The surface covered by the binder lay on an integrase DNA-binding domain-containing protein from Enterobacteriaceae, and took in a short strand, a neighbouring helix and the loops around them. The binder was a nanobody, numbered here sequentially along its chain, as is the target. All structures and changes in binding described below were predicted by computation, and none was measured.

The target sequence was: MGPTTKGPKTEGPKMAKIAKKLTDTEIKSTKPADKEINLFDGDGLILRIAPLSKRGKKNWYFRYAVPVTKKRTKVSLGTYPHLTLARARALRDEYLSLLANGIDPDLLPVD

The starting nanobody sequence was: QVQLVESGGGLVQPGRSLRLSCAASGYDGIFGNMAWYRQAPGKQRELVASITFNGGTNYADSVKGRFTISRDNGKNTVYLQMNSLKPEDTAVYYCNVPGSDYWGQGTQVTVSS

The two are predicted to dock like this:
């Protein structure tokens, strides 16, 4: 048996597991470090916490595959706490809908 | 690209301990959340434990009190200390960054007398 063979994933993670999502408490309590920290909410939503050298700014990003090229990219959604977790999730959901219709969110104006 | 590499699996007798490690490479930054999942033969993959950047932990009921997840943020590494191992803990253990599609290849843990 060669090193490339392992049991394939069957149904994928969505079918049988509990995804951990961010909470406001987790976001507020996460202190900046010497390197950036990425907090993942799922379905492409990421909160990036800048290093201490950049004063720990907290910015929302949406990471996705461009519909035509399939290359992974990301777009900035706004800063925390001005853009709240709930609002960031709403934007992520809008962008997921655009992607489902073959539309690249980066080609649309934010707001 | 980002790779998660698990280690520390093996064959052990019931009641013994193992410590799993997962190291990330190809990523310039710190993952905020990290987790261990497991999949036994014929079963669906299940969450075992997760840890936040601040050290907040969550455990599956079946492992509470026996397993401890911990992390080293300086190395972008997560650990699973598995004590009092039982045959039902036999599975492939996977490292994951929750909310992402980053998964390790897995490490086999077999608990048998």
């Amino acid at each position: 048996m060669g090193p490339t063979t392992k049991g394939p994933k069957t149904e994928g993670p969505k079918m049988a597991k509990i995804a951990k999502k961010l909470t406001d408490t987790e976001i507020k309590s996460t202190k900046p470090a010497d390197k950036e920290i990425n907090l993942f909410d799922g379905d492409g939503l990421i909160l990036r916490i800048a290093p201490l050298s950049k004063r720990g700014k907290k910015n929302w990003y949406f990471r996705y595959a461009v519909p035509v090229t399939k290359k992974r990219t990301k777009v900035s959604l706004g800063t925390y706490p001005h853009l709240t977790l709930a609002r960031a999730r709403a934007l992520r959901d809008e962008y997921l809908s655009l992607l489902a219709n073959g539309i690249d969110p980066d080609l649309l104006p934010v707001d | 690209q980002v790779q998660l590499v698990e280690s520390g699996g093996g064959l052990v007798q019931p009641g013994r301990s193992l410590r799993l490690s997962c190291a990330a490479s190809g990523y310039d930054g710190i993952f905020g959340n990290m987790a261990w999942y497991r999949q036994a033969p014929g079963k669906q993959r299940e969450l075992v434990a997760s840890i936040t950047f601040n050290g907040g932990t969550n455990y599956a009921d079946s492992v509470k009190g026996r397993f401890t997840i911990s992390r080293d943020n300086g190395k972008n590494t997560v650990y699973l200390q598995m004590n009092s191992l039982k045959p039902e803990d036999t599975a492939v253990y996977y490292c994951n960054v929750p909310g992402s599609d980053y998964w390790g290849q897995g490490t086999q843990v077999t608990v048998s007398s």

In the starting model, the nanobody's CDR1 ran alongside the target strand, with Ile30 and Gly32 making backbone hydrogen bonds to Glu36 and Asn38. The binder's Phe31, Val97 and Ser100 gathered around the target's Phe40, while Asn33 and Asn54 hydrogen-bonded to Glu26 and Ser29 of the target helix. Each round was compared with the parent sequence, the best design up to that point.

The first round combined S50R and F53R in CDR2, and the variant's predicted affinity sank below the parent's. Ser50 had only grazed the target's Lys20. Arg50 formed a salt bridge with Glu26 but also brought its positive charge against that lysine, while Arg53 kept the phenylalanine's contacts with the target's Thr30 and Ile37. The binder shifted on the surface. Charge repulsion may have outweighed the salt bridge, although the two mutations could not be separated.

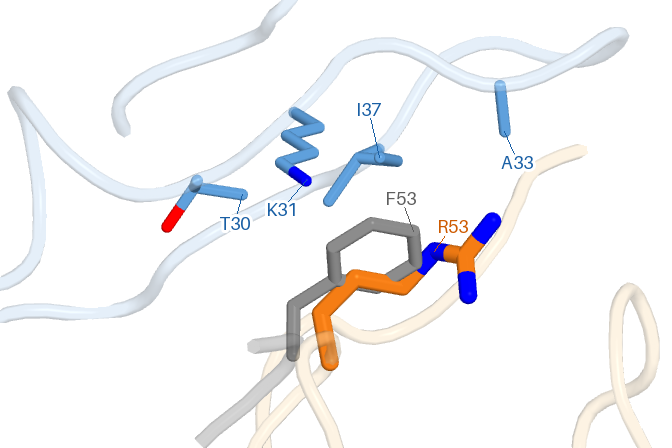
F53R beside the target's Thr30 and Ile37, with the old side chain in gray, the new one in orange and target residues in blue. The close-ups each come from a single predicted structure, whose polar contacts are dashed; the text follows the consensus of the predictions, so the two can differ.

Variant G99V, in CDR3, was predicted to be strongly affinity-lowering. Gly99 had lightly touched the target from Phe40 to Asp43, and with valine no reliable complex could be modelled. A side chain that branches so close to the backbone may have been hard to accommodate there.

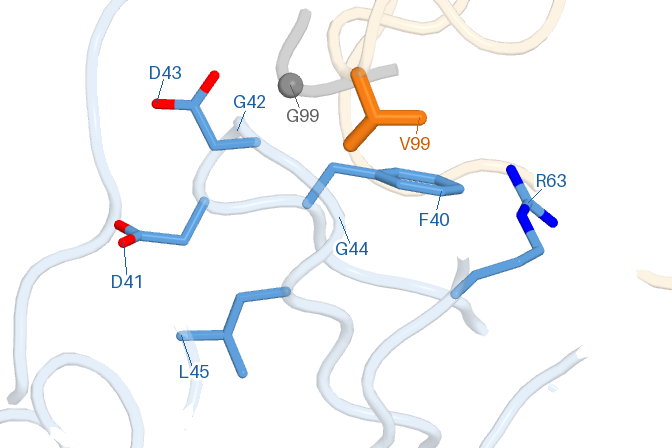
G99V with target residues Phe40 to Leu45 and Arg63.

Swapped into the parent sequence, Y102V impaired predicted binding. This CDR3 tyrosine had made only marginal contact with the target's Phe40 and Arg63, yet the variant's placement became uncertain. The ring perhaps mattered more than those light contacts suggested.

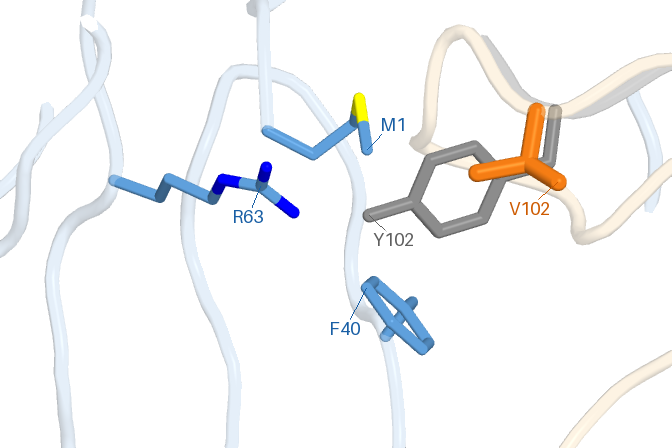
Y102V with the target's Phe40 and Arg63.

The N54T variant's affinity probably stayed level with the parent's. Asn54, in CDR2, had hydrogen-bonded to both the side chain and the backbone of the target's Ser29, whereas threonine merely brushed Ser29 and Thr30 in a shifted complex. Those bonds appeared dispensable, as is common where water can replace a polar partner.

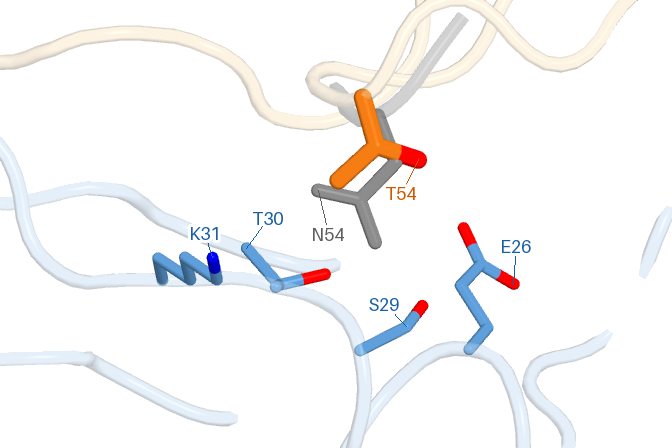
N54T near the target's Ser29 and Thr30.

Variant G32P, in CDR1, was computed to lower affinity sharply. Gly32 had paired with the backbone of the target's Asn38, and the proline variant found no dependable binding position. Proline has no amide hydrogen to donate and restricts the backbone, either of which could have broken the pairing.

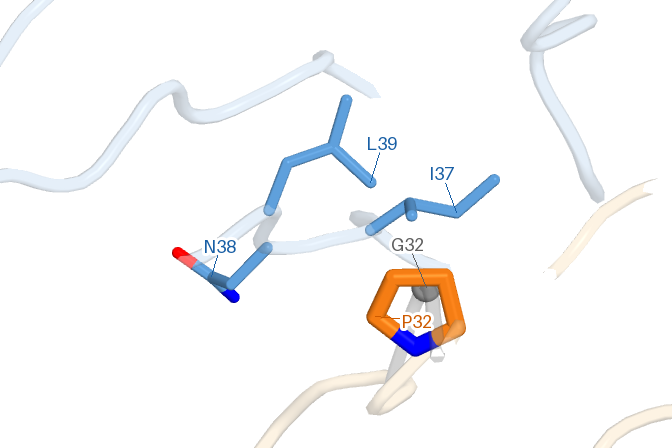
G32P beside the target's Ile37, Asn38 and Leu39.

Introduced together into CDR1, Y27G and I30V weakened modelled binding. Tyr27 had rested on and hydrogen-bonded to the target's Asn38, where glycine made no lasting contact. Val30 kept the backbone bonds and the contact with the target's Lys35 but no longer reached Ile37. The binder moved, bringing its framework Leu47 against the target's Ile18. Lost packing or a more flexible loop might have been responsible.

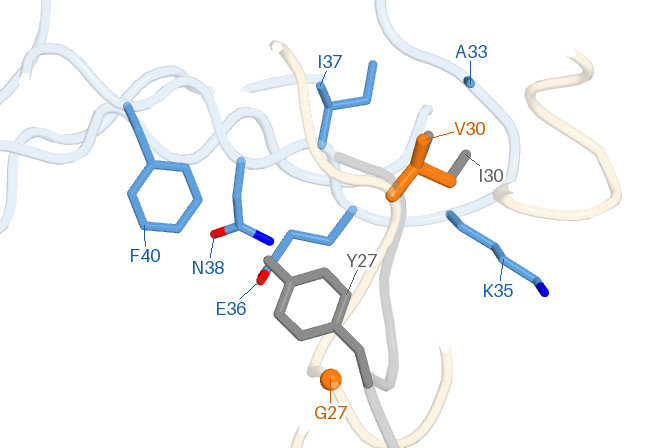
I30V and Y27G with target residues including Lys35, Ile37 and Asn38.

The I30P variant's predicted affinity fell far below the parent's. Ile30 had lain against the target's Lys35 and Ile37 while bonding to the backbone of Glu36 and Asn38, and with proline no trustworthy complex emerged. As at position 32, the likely cause was disruption of the backbone pairing.

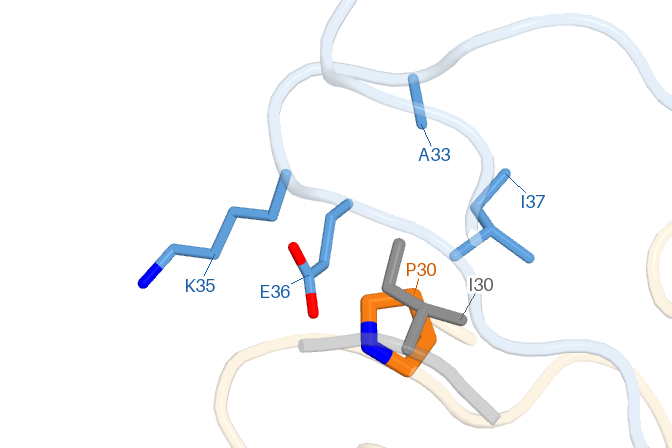
I30P beside the target's Lys35, Glu36 and Ile37.

The variant carrying G32P and P98I was classed by prediction as strongly affinity-lowering. Pro98, in CDR3, had only skimmed the target's Lys20 and Phe40, and the variant could not be placed with confidence. Since G32P alone had done similar damage, the round showed only that Ile98 did not rescue it.

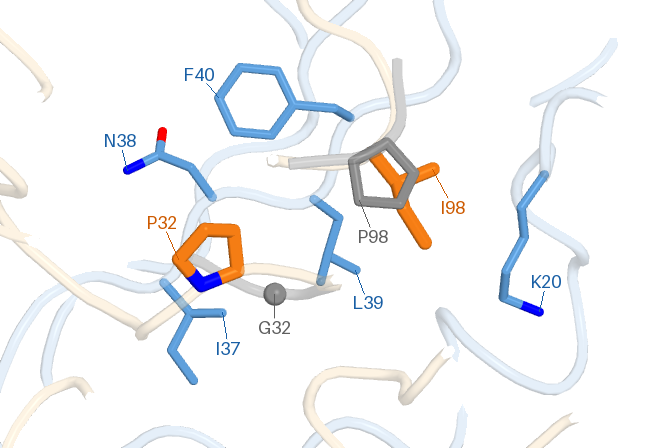
P98I and G32P laid onto the earlier design's pose, with the target's Lys20, Asn38 and Phe40.

Placed in the parent sequence, Y27S left predicted binding essentially unaltered. Serine gave up the tyrosine's contacts with the target's Asn38. Elsewhere, the binder's Ile30 lost touch with Ile37 and its Tyr102 settled against Arg63. The ring at position 27 therefore seemed to contribute little on balance.

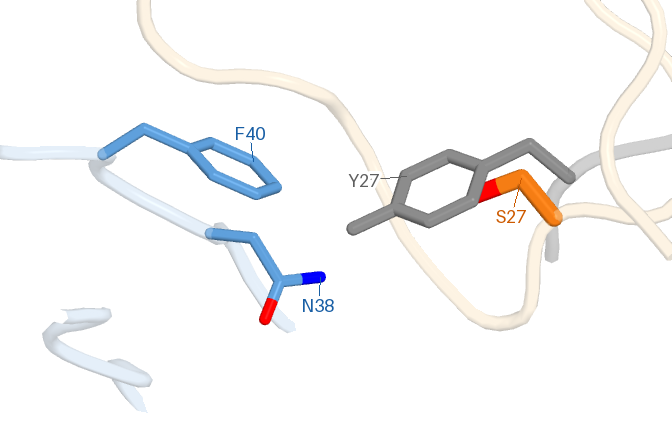
Y27S with the target's Asn38 and Phe40.

With F53Y and G99F together, affinity probably rose above the parent's. Tyr53 touched the target's Ile37 but no longer Thr30. Phe99 spread across Ala19 to Lys21 and Phe40 to Gly42, where glycine had offered almost nothing. The binder shifted, and its framework Gln44 and Leu47 met the target's Lys14 and Lys17, respectively, the latter pair through a backbone hydrogen bond as well as packing. A flat ring, branching farther from the backbone than valine does, plausibly bridged the two target segments, although neither mutation was tested alone. This variant became the parent sequence.

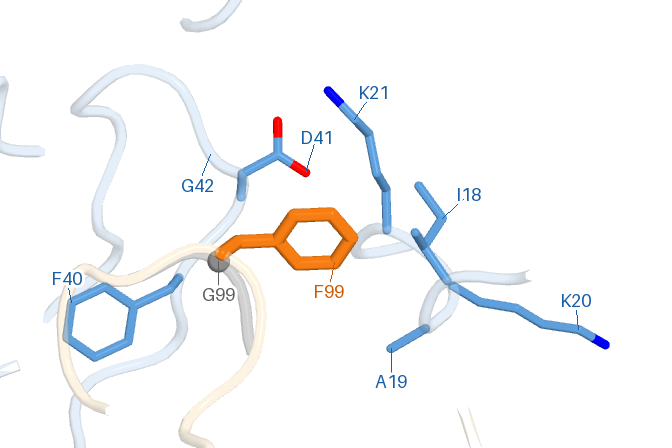
G99F among the target's Ala19, Lys20, Lys21, Phe40, Asp41 and Gly42.

Variant Y102Q was predicted to be affinity-lowering. In the new parent, Tyr102 leaned on the target's Phe40 and hydrogen-bonded to Arg63. Glutamine sustained neither interaction, and new CDR2 contacts with the target's Glu26 and Thr30 apparently did not compensate.

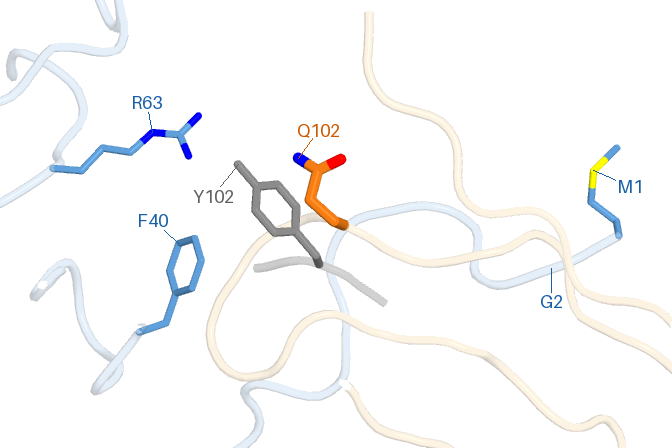
Y102Q with the target's Phe40 and Arg63.

Swapped into the parent sequence, Y27F made no appreciable difference to computed binding. Phenylalanine lay against the target's Asn38 without the tyrosine's hydrogen bond. As with serine, the result suggested a tolerant position.

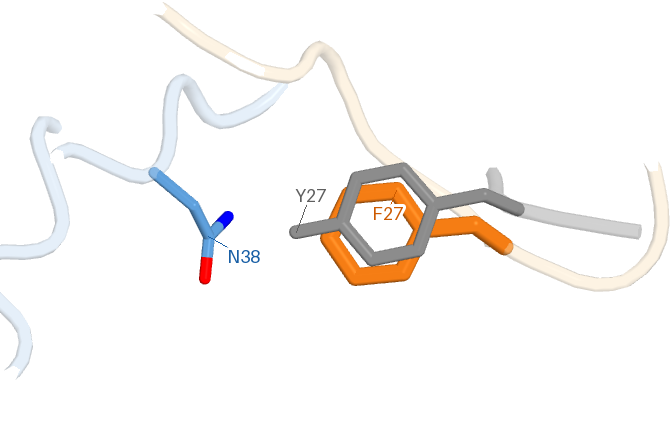
Y27F beside the target's Asn38.

The Y102N variant's affinity probably dropped below the parent's. Asparagine lost the contacts with the target's Phe40 and Arg63, and the binder shifted. Its Phe31 also left Phe40, while other contacts were exchanged around the helix. Valine, glutamine and asparagine had now all fared worse than tyrosine, suggesting that this site needed an aromatic ring with the reach to meet both partners.

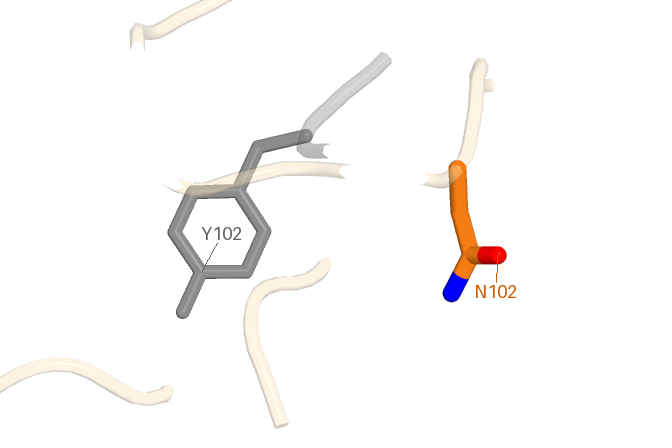
Y102N with the old binder laid onto the new pose and no target residue close enough to be drawn.

Variant F99Y was predicted to be affinity-enhancing. Tyrosine kept the phenylalanine's contacts and added hydrogen bonds to the backbone of the target's Ala19 and Gly42, the latter through its own backbone. The framework residues Tyr37, Gln44 and Leu47 also gained contacts with the target's Ile18, Met15 and Ala19, respectively. The hydroxyl seemed to anchor a ring that already fitted, and the mutation was carried forward.

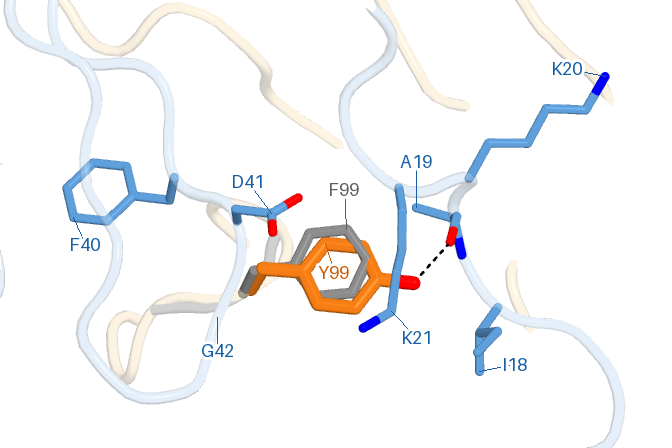
F99Y among the target's Ala19, Lys20, Lys21, Phe40, Asp41 and Gly42.

Introduced into this parent, D101E impaired predicted binding. Asp101, in CDR3, had formed a salt bridge with the target's Arg72, and the longer glutamate reached Arg63 as well. However, the framework's Tyr37 lost its hold on the target's Ile18 and Ala19, its Gln44 left Met15, and its Lys64 approached the like-charged Lys17. These distant costs may have exceeded the local gain.

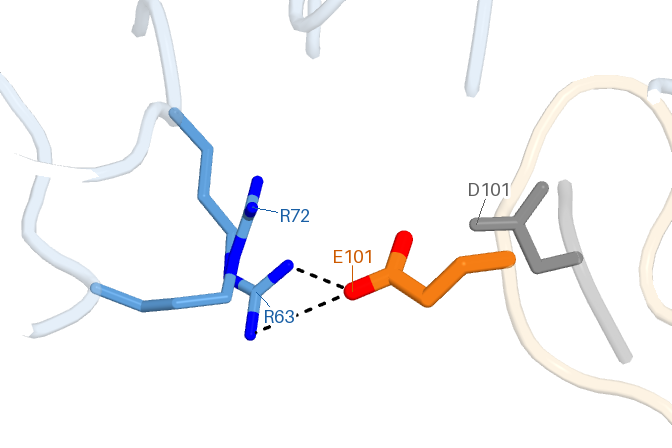
D101E with the target's Arg63 and Arg72.

The G29A variant's modelled affinity sank far below the parent's. Gly29, in CDR1, had scarcely touched the target's Glu36, yet alanine left the binding position unresolved. The contacts did not explain this, though the loop may have required a backbone conformation favored by glycine.

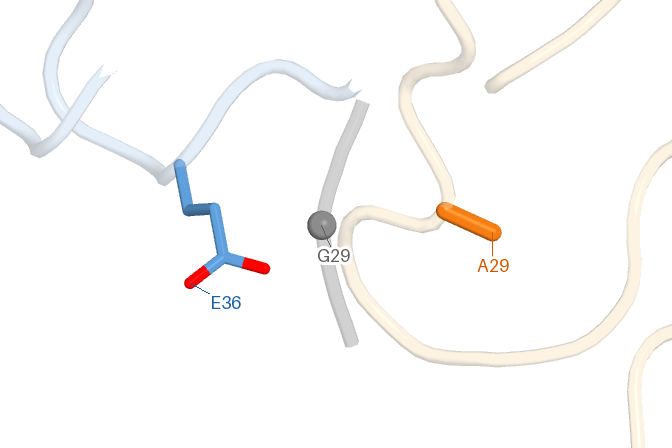
G29A laid onto the earlier design's pose, beside the target's Glu36.

Variant Y53K was computed to be strongly affinity-lowering. Lysine touched the target's Thr30 and Ile37, as tyrosine did in this parent, so the contacts alone did not account for the loss. A flexible, charged chain may have covered this largely nonpolar patch less well than a ring, which would also fit the earlier variant containing F53R.

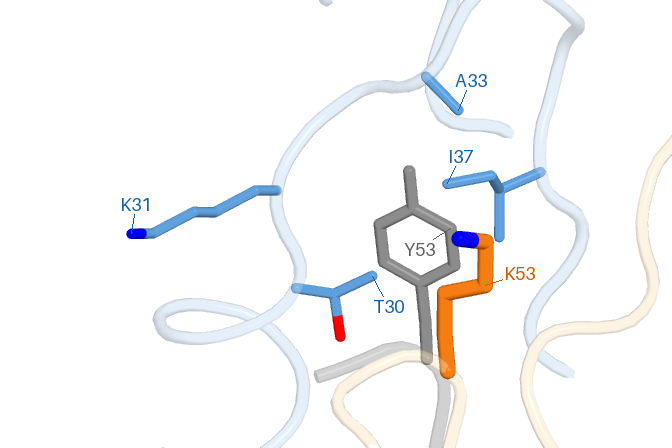
Y53K with the target's Thr30, Lys31, Ala33 and Ile37.

Swapped into the parent sequence, G32E severely impaired predicted binding. No credible complex was obtained to preserve the glycine's bond to the target's Asn38. Glutamate can pair through its backbone, so the trouble more likely lay in putting a negative charge near the target's nonpolar Ile37 and Leu39.

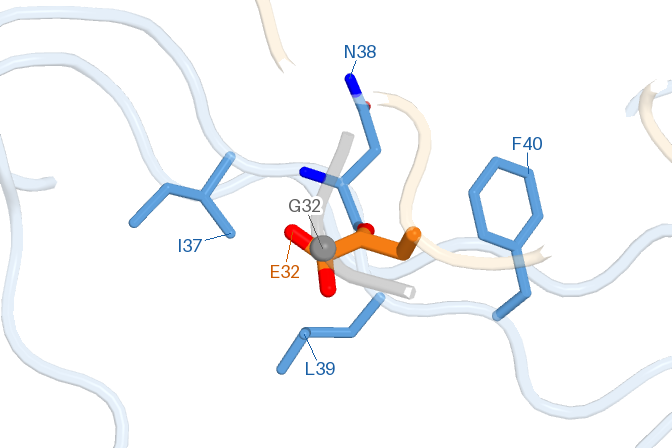
G32E beside target residues Ile37 to Phe40.

The G32Y variant's affinity probably rose above the parent's. Tyrosine kept the backbone bond to the target's Asn38, nestled among Leu22, Glu26, Thr30, Ile37 and Leu39, and hydrogen-bonded to Glu26. The binder's Asn33 gave up its own bond to Glu26, its Asn54 switched from Ser29 to Thr30, and its Tyr27 gained a bond to Glu36. Glycine had apparently left room between helix and strand for a large, uncharged ring. The mutation was retained.

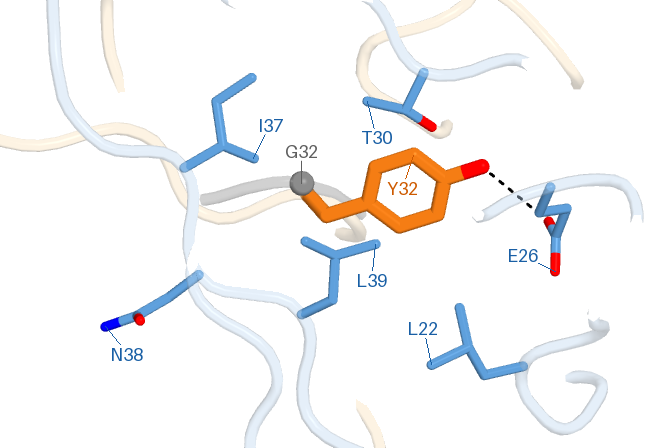
G32Y among the target's Leu22, Glu26, Thr30, Ile37, Asn38 and Leu39.

This variant was the best design overall. It differed from the starting nanobody by G32Y, F53Y and G99Y, and was predicted to bind far better, through a confidently modelled interface.

The final sequence was: QVQLVESGGGLVQPGRSLRLSCAASGYDGIFYNMAWYRQAPGKQRELVASITYNGGTNYADSVKGRFTISRDNGKNTVYLQMNSLKPEDTAVYYCNVPYSDYWGQGTQVTVSS

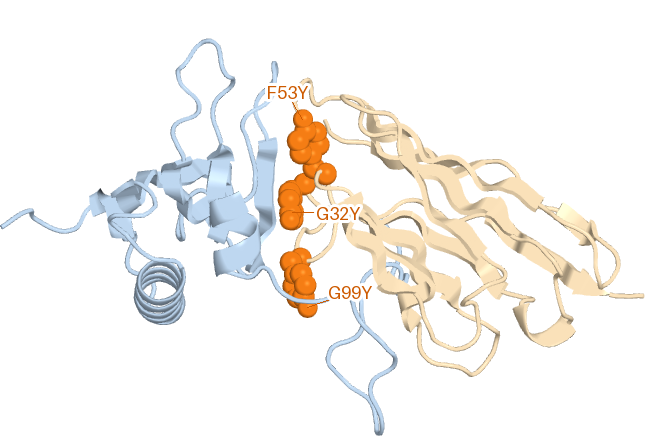
The final complex, with the target in pale blue, the binder in pale orange and side chains that differ from the start as orange spheres.

Taken together, the predictions favored a binder that paired its CDR1 backbone with the target's Glu36 and Asn38 and set aromatic rings around that strand. Tyrosine was preferred at binder position 32, between helix and strand, at 99, between the target's Ala19 to Lys21 and Phe40 to Gly42, and at 102, against Phe40 and Arg63. Each combined packing with hydrogen bonding. Position 53 was best left aromatic over the target's Ile37, position 29 as glycine and position 101 as aspartate, while positions 27 and 54 tolerated some change. The predictions argued against proline at 30 or 32, glutamate at 32, valine at 99, lysine at 53 and smaller residues at 102, and against adding salt bridges where like charges also met or existing packing was lost.